The target is the J domain of DnaJ-like protein 1 from Saccharomyces cerevisiae.

Target sequence: DTEYYDLLGVSTTASSIEIKKAYRKKSIQEHPDKNPNDPTATERFQAISEAYQVLGDDDLRAKYDKYGRK

Starting antibody Fv, with heavy (HC) and light (LC) chains each numbered sequentially: VH: EVQLQQSGPELEKPGASVKISCKASGYNFAADDMNWVKQSNGKSLEWIGNIDTDGDYISYNQKFKGRATLTVDKSSSTAYMQLKSLTSEDSAVYYCARSLGPFTPFDYWGQGTTLTVSS VL: DIQMTQSPASLSASVGETVTITCRASKNIYNSVAWYQQKQGKSPQLLVYNAKRLKEGVPSRFSGSGSGTQFSLKINSLQPEDFGSYYCQHSYYFVSTFGGGTKLEIK

Computed backbone of the complex, before any changes:
Amino acid sequence: DTEYYDLLGVSTTASSIEIKKAYRKKSIQEHPDKNPNDPTATERFQAISEAYQVLGDDDLRAKYDKYGRK
Amino acid sequence: EVQLQQSGPELEKPGASVKISCKASGYNFAADDMNWVKQSNGKSLEWIGNIDTDGDYISYNQKFKGRATLTVDKSSSTAYMQLKSLTSEDSAVYYCARSLGPFTPFDYWGQGTTLTVSS
Amino acid sequence: DIQMTQSPASLSASVGETVTITCRASKNIYNSVAWYQQKQGKSPQLLVYNAKRLKEGVPSRFSGSGSGTQFSLKINSLQPEDFGSYYCQHSYYFVSTFGGGTKLEIK
């Protein structure tokens, strides 16, 4: 399962720093306040946030890499 | 085991400055952000600001703008909060708290540092 | 800045009861709410994030709900160790704010 990596636009082997930088860039760019006329902005921002809640935590990332989104 | 160890209690006079440290261990300090929070007299928690580990992104609560300065030392995995022009209203417990980046909650907190400002 | 209005400010309940604490945001914060528990003499601890997700290790008697501007933390079958203070927090915008807190006292 690579969905979270795809949402952040990073390799499955990305370092924690690469993930953090990708999250910072994507979350700021996709923030609904930066996209007020886009009806999908909230859904995309929430998906990016969920991906990072997992990939930005070493323990949760290890579980995701092993078991997927469960 | 994420741990945030703060420096010890501070006693200061009005008009002085204080610098509180927060040493991180058990995680990759370079990947996460550090936040500072004030708690006084049973009042709600007040967010002071956020700093990333490179010091490139720093946000402050307007109430602390110009008085609080957030810095980091990556080599020692330590974050600092300096507060100047102290008044008795600055007497409080100050916490550092880790977040995983912008728009994320504070998942680990330091033990707190008590600051007493009295003449 | 976004205001987080938390209620009640204090709450007294018996062991075994179910209690609900609410938090209202002055602007749409979608699901970007966290809840913290602070026991006396201790640092706050994260219970719930993204409005509904329990942090690993938090007992299932805690649950979060809500979206937009109205949010709740529910504690089912209250236990003696649950007394203390509870805080909501938004993390939707670049500047974060906390609710005023709820002191939960066990009868």

All structures and binding effects here are computed predictions, not measurements.

Q: With LC K55R and LC Y93S, does the antibody bind more tightly than the starting design?

A: Yes, it is predicted to, and this candidate becomes the template. LC 55, in CDR-L2, has no lasting target contact either way, while the small serine in CDR-L3 gives up tyrosine's packing on target H31. The benefit may be indirect: HC R98 gains a salt bridge to target D57, and HC L100 and P105 settle against target Q53.

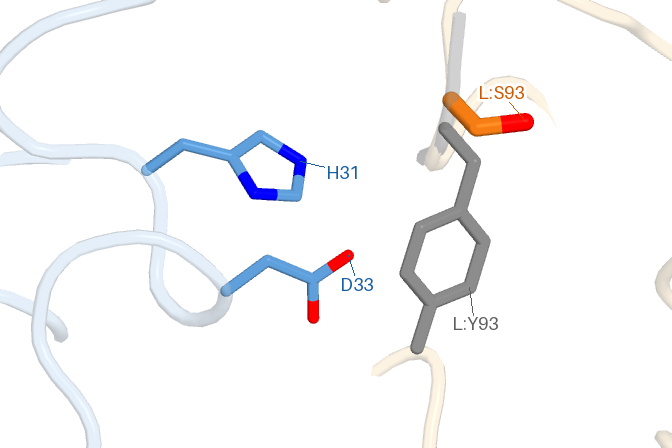
LC Y93S near target H31 and D33, with the old side chain gray, the new one orange and target residues blue. Here and below, any dashes link polar atoms that lie close in one sampled model; the text goes by what most predictions agree on, which may be fewer bonds.

Q: What does HC A30L do to recognition of the target?

A: Predicted recognition looks essentially the same, so the template stays. This CDR-H1 alanine only grazes target I17 and K20. With leucine, a backbone hydrogen bond to K20 appears, but the larger side chain finds no firm packing.

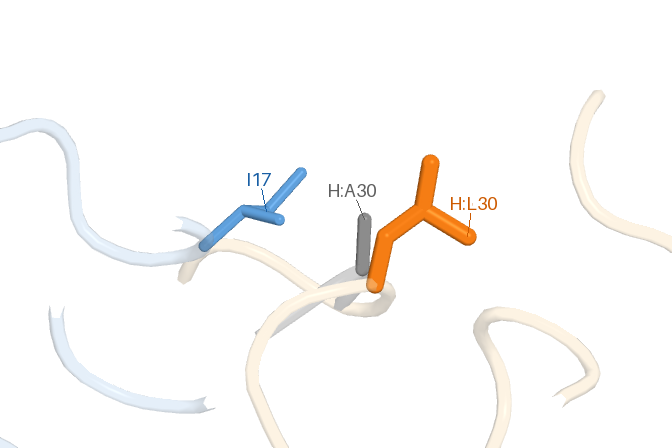
HC A30L beside target I17.

Q: Are HC L100Q and HC F103L a help, a hindrance, or neither?

A: A predicted hindrance, and both are dropped. In CDR-H3, glutamine trades leucine's packing on target Y52, Q53 and G56 for a hydrogen bond to the G56 backbone. Phenylalanine spans target S27, H31 and F45, whereas leucine reaches only F45. Lost packing at either position could be responsible.

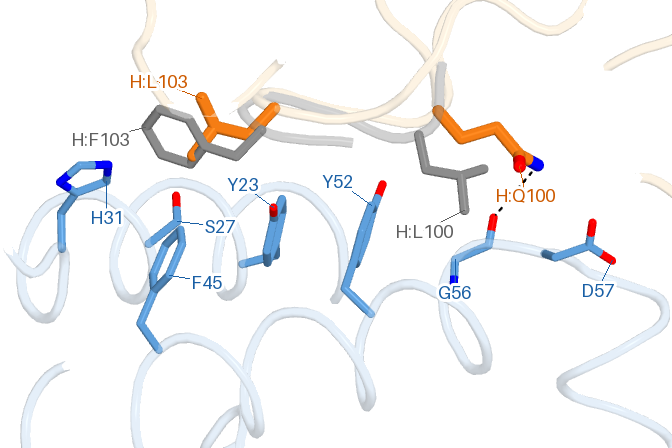
HC L100Q and F103L among target Y23, S27, H31, F45, Y52, G56 and D57.

Q: How would HC Y57E and HC L100Y change the interaction?

A: They would be expected to weaken it, so neither is kept. Glutamate in CDR-H2 loses the ring's packing on target R24 and forms no salt bridge despite its opposite charge. Tyrosine at HC 100 adds a hydrogen bond to target D57 but leaves Q53. Their separate effects are unknown.

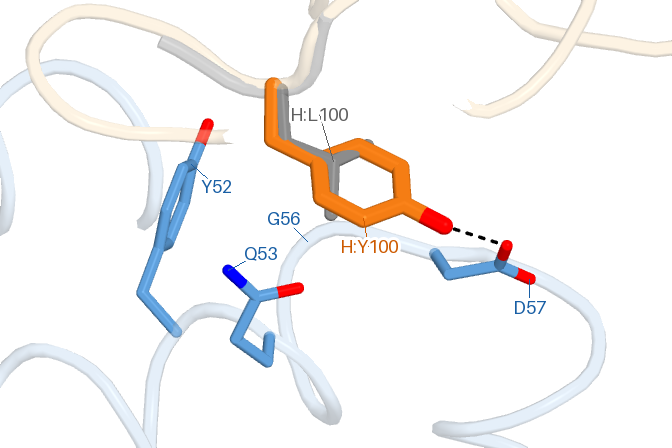
HC L100Y with target Y52, Q53, G56 and D57.

Q: Does HC P102I help or hurt?

A: It helps, by prediction, and joins the template. Both residues hydrogen-bond through the backbone to target Y23 and rest on R24. Isoleucine exchanges proline's packing on Y23 for target I28, suggesting that a branched hydrocarbon extending from CDR-H3 suits this greasy neighbour.

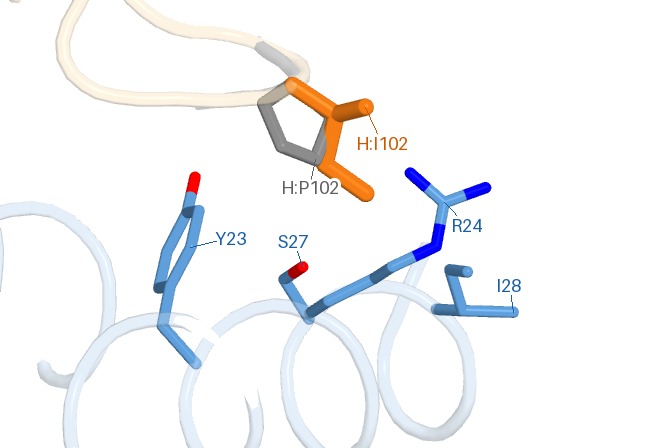
HC P102I with target Y23, R24, S27 and I28.

Q: What is the verdict on HC D52N with LC Y30L: tighter, looser, or the same?

A: The same predicted binding, and the template stands. Neutral asparagine in CDR-H2 forfeits a salt bridge to target K20, though HC D32 picks one up, perhaps compensating. In CDR-L1, tyrosine lies on target P32 and T42, while leucine lies on T42, F45 and Q46.

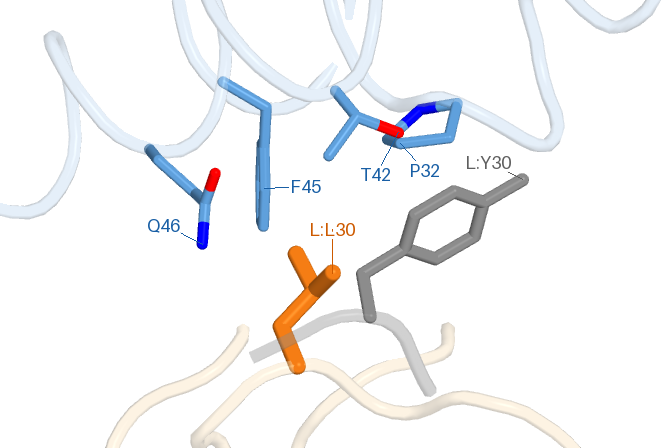
LC Y30L with target P32, T42, F45 and Q46.

Q: Does LC Y30L alone bind more tightly than the template?

A: No, modelled binding is essentially unchanged, and the candidate is set aside. Leucine keeps target T42 and swaps P32 for F45, apparently an even exchange of nonpolar surfaces.

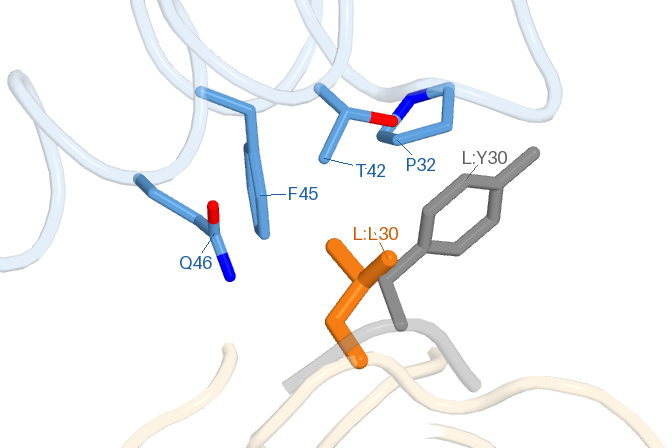
LC Y30L alone, with target P32, T42, F45 and Q46.

Q: How do HC L100E and HC F103H affect recognition?

A: Predicted recognition suffers badly, and the template is retained. The antibody shifts on the target. Glutamate hydrogen-bonds to target Y52 and lies against K20, abandoning leucine's packing from Y52 to D57. Histidine keeps target H31 and F45 but loses S27. Making both hydrophobic anchors polar probably unsettles CDR-H3, and nearby target D57 may repel the acid.

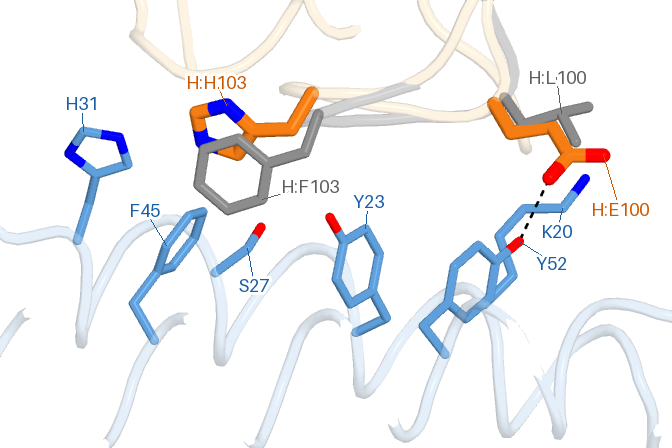
HC L100E and F103H with target K20, Y23, S27, H31, F45 and Y52, the old binder laid onto the new pose.

Q: With HC I102 now present, is HC A30L a help, a hindrance, or neither?

A: Neither, really, in the prediction, so alanine remains. Both side chains merely brush target I17 and K20, and extra bulk again seems to earn nothing.

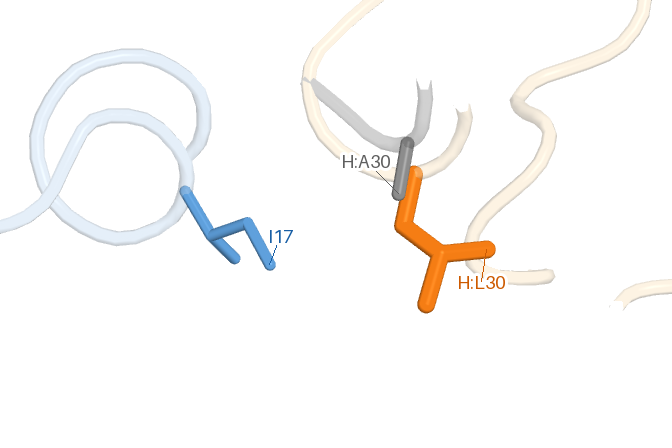
HC A30L beside target I17.

Q: How would HC D32H together with LC Y30L change the interaction?

A: They would be expected to strengthen it, and both enter the template. Histidine in CDR-H1 preserves aspartate's backbone hydrogen bond to target K20, while nearby HC A30 gains a hold on target I17 and K20. LC L30 again leaves target P32, covering T42, F45 and Q46. Since LC Y30L alone was neutral, the histidine or the pairing probably matters, perhaps by reseating CDR-H1.

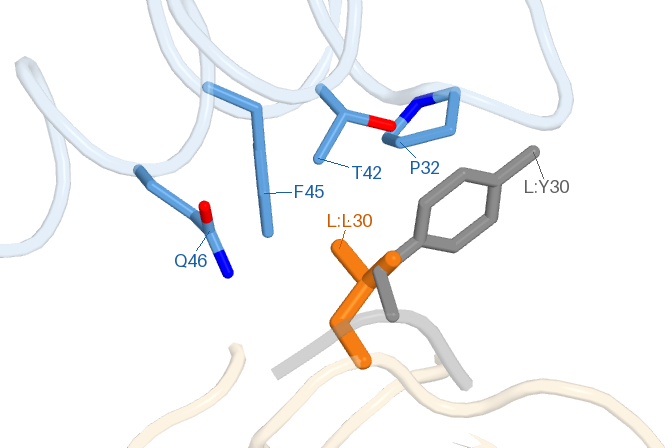
LC Y30L with target P32, T42, F45 and Q46.

Q: Do HC T53N and HC Y57L help or hurt?

A: Neither, as modelled, and they are not adopted. Threonine and asparagine at HC 53 both skim target K20. Leucine takes over tyrosine's packing on target R24, so a nonpolar side chain may suffice there without a ring.

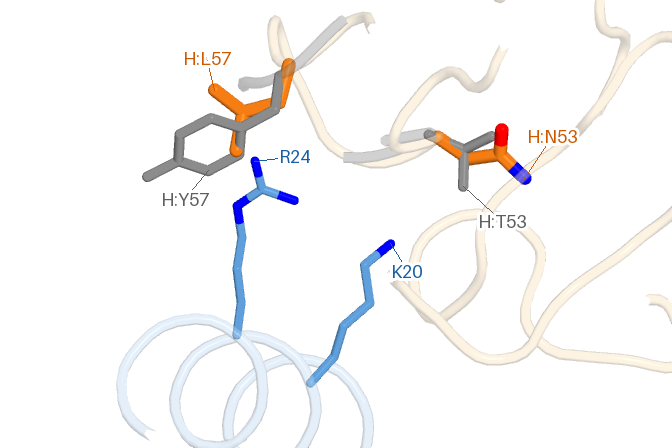
HC Y57L and T53N with target K20 and R24.

Q: And HC D56E with LC V33L: tighter, looser, or the same?

A: The same, by computation, leaving the template as it is. The CDR-H2 aspartate hardly meets target K21, and the longer glutamate finds no lasting partner. LC 33 has no stable target contact with either side chain.

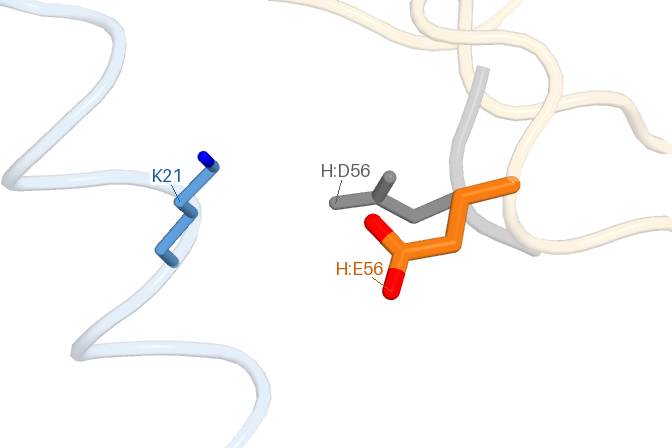
HC D56E near target K21.

Q: Does the candidate with HC H32Y and HC I102P bind more tightly than the template?

A: No, predicted binding is weaker, and both are discarded. Tyrosine keeps the backbone hydrogen bond to target K20 and adds a bond to the target G56 backbone. Proline loses target I28. That fits isoleucine's earlier advantage, although the tyrosine may contribute too.

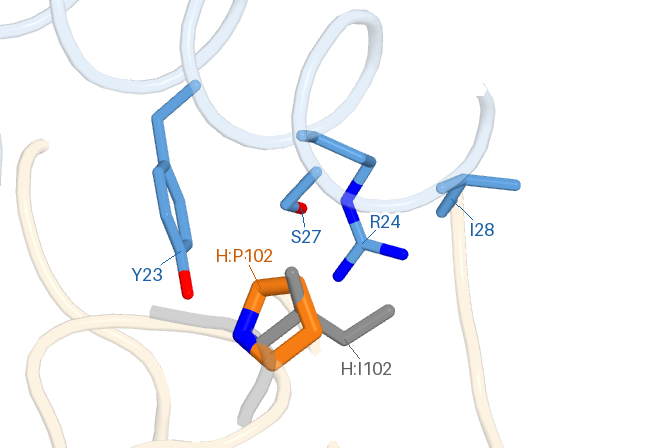
HC I102P with target Y23, R24, S27 and I28.

Q: What is the effect of LC Y92F and LC F94L on recognition?

A: It is predicted to stay much the same, and the template carries on. Without its hydroxyl, LC 92 loses target D33 but keeps H31 and gains P32. Leucine at LC 94 no longer reaches target I28. These CDR-L3 contacts seem dispensable.

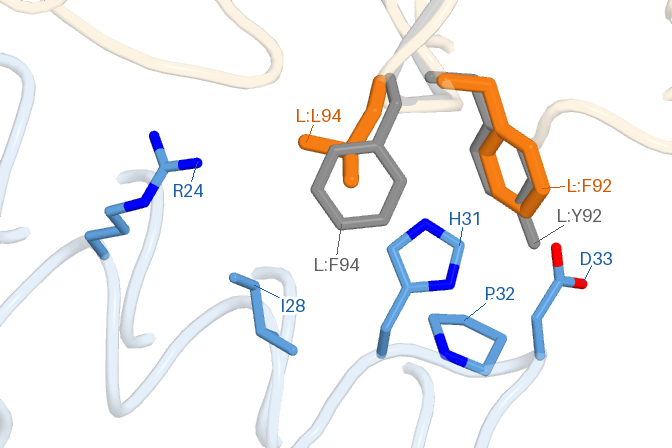
LC Y92F and F94L with target R24, I28, H31, P32 and D33.

Q: Are HC N28I and HC G55E a help, a hindrance, or neither?

A: A predicted help, and both are kept. In CDR-H1, isoleucine nestles against target I17, which asparagine only grazed. In CDR-H2, glutamate forms a salt bridge to target K21 where glycine had no steady contact. Each matches its partner's chemistry, so either or both may supply the gain.

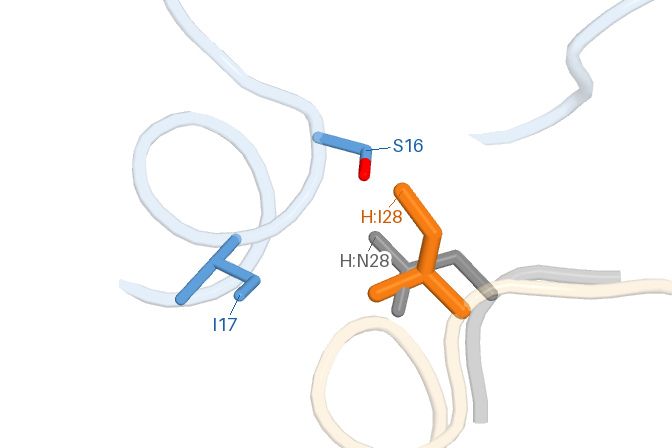
HC N28I with target S16 and I17.

Q: How would HC F103V and LC R53Y change the interaction?

A: They would be expected to weaken it greatly, and neither is retained. Short valine loses all of phenylalanine's packing on target S27, I28, H31 and F45, and neighbouring HC I102 loses its hydrogen bond to target Y23. In CDR-L2, tyrosine gives up only arginine's faint touch on target E50. The missing phenylalanine is the likelier cause, though it is not tested alone.

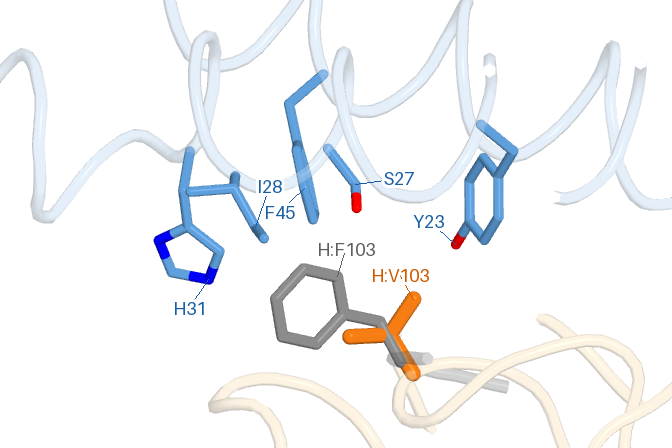
HC F103V with target Y23, S27, I28, H31 and F45.

The best design carries HC N28I, D32H, G55E and P102I with LC Y30L, K55R and Y93S. It is predicted to bind far better than the start, through a confidently modelled interface.

Final sequence: VH: EVQLQQSGPELEKPGASVKISCKASGYIFAAHDMNWVKQSNGKSLEWIGNIDTDEDYISYNQKFKGRATLTVDKSSSTAYMQLKSLTSEDSAVYYCARSLGIFTPFDYWGQGTTLTVSS VL: DIQMTQSPASLSASVGETVTITCRASKNILNSVAWYQQKQGKSPQLLVYNAKRLREGVPSRFSGSGSGTQFSLKINSLQPEDFGSYYCQHSYSFVSTFGGGTKLEIK

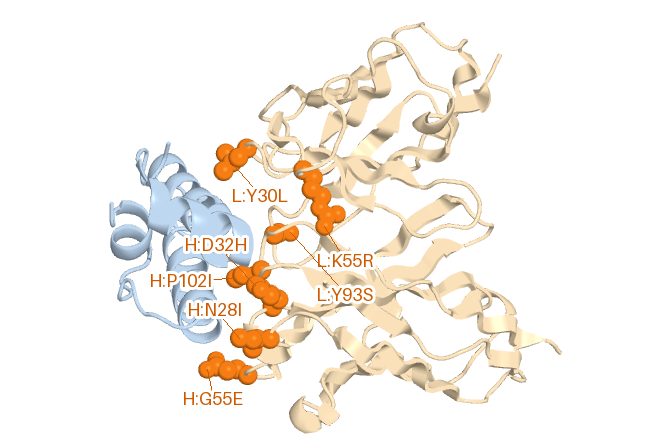
The final complex, with the target pale blue, the binder pale orange and side chains that differ from the start as orange spheres.

For this target, the predictions favor a hydrophobic CDR-H3: phenylalanine at HC 103 across target S27, I28, H31 and F45, isoleucine at HC 102 against target R24 and I28, and leucine at HC 100 on target Y52 and G56. Around that core, they favor isoleucine at HC 28 for target I17, acids at HC 33, 52 and 55 for target K20 and K21, and tyrosine or leucine at HC 57 for target R24. Histidine at HC 32 appears useful, while LC 30, 92 and 94 tolerate other hydrophobic residues.

They argue against shrinking HC 103, restoring proline at HC 102, or making HC 100 and 103 polar, though the evidence for HC 100 and 103 comes entirely from paired replacements. New hydrogen bonds do not appear to repay lost packing in this core.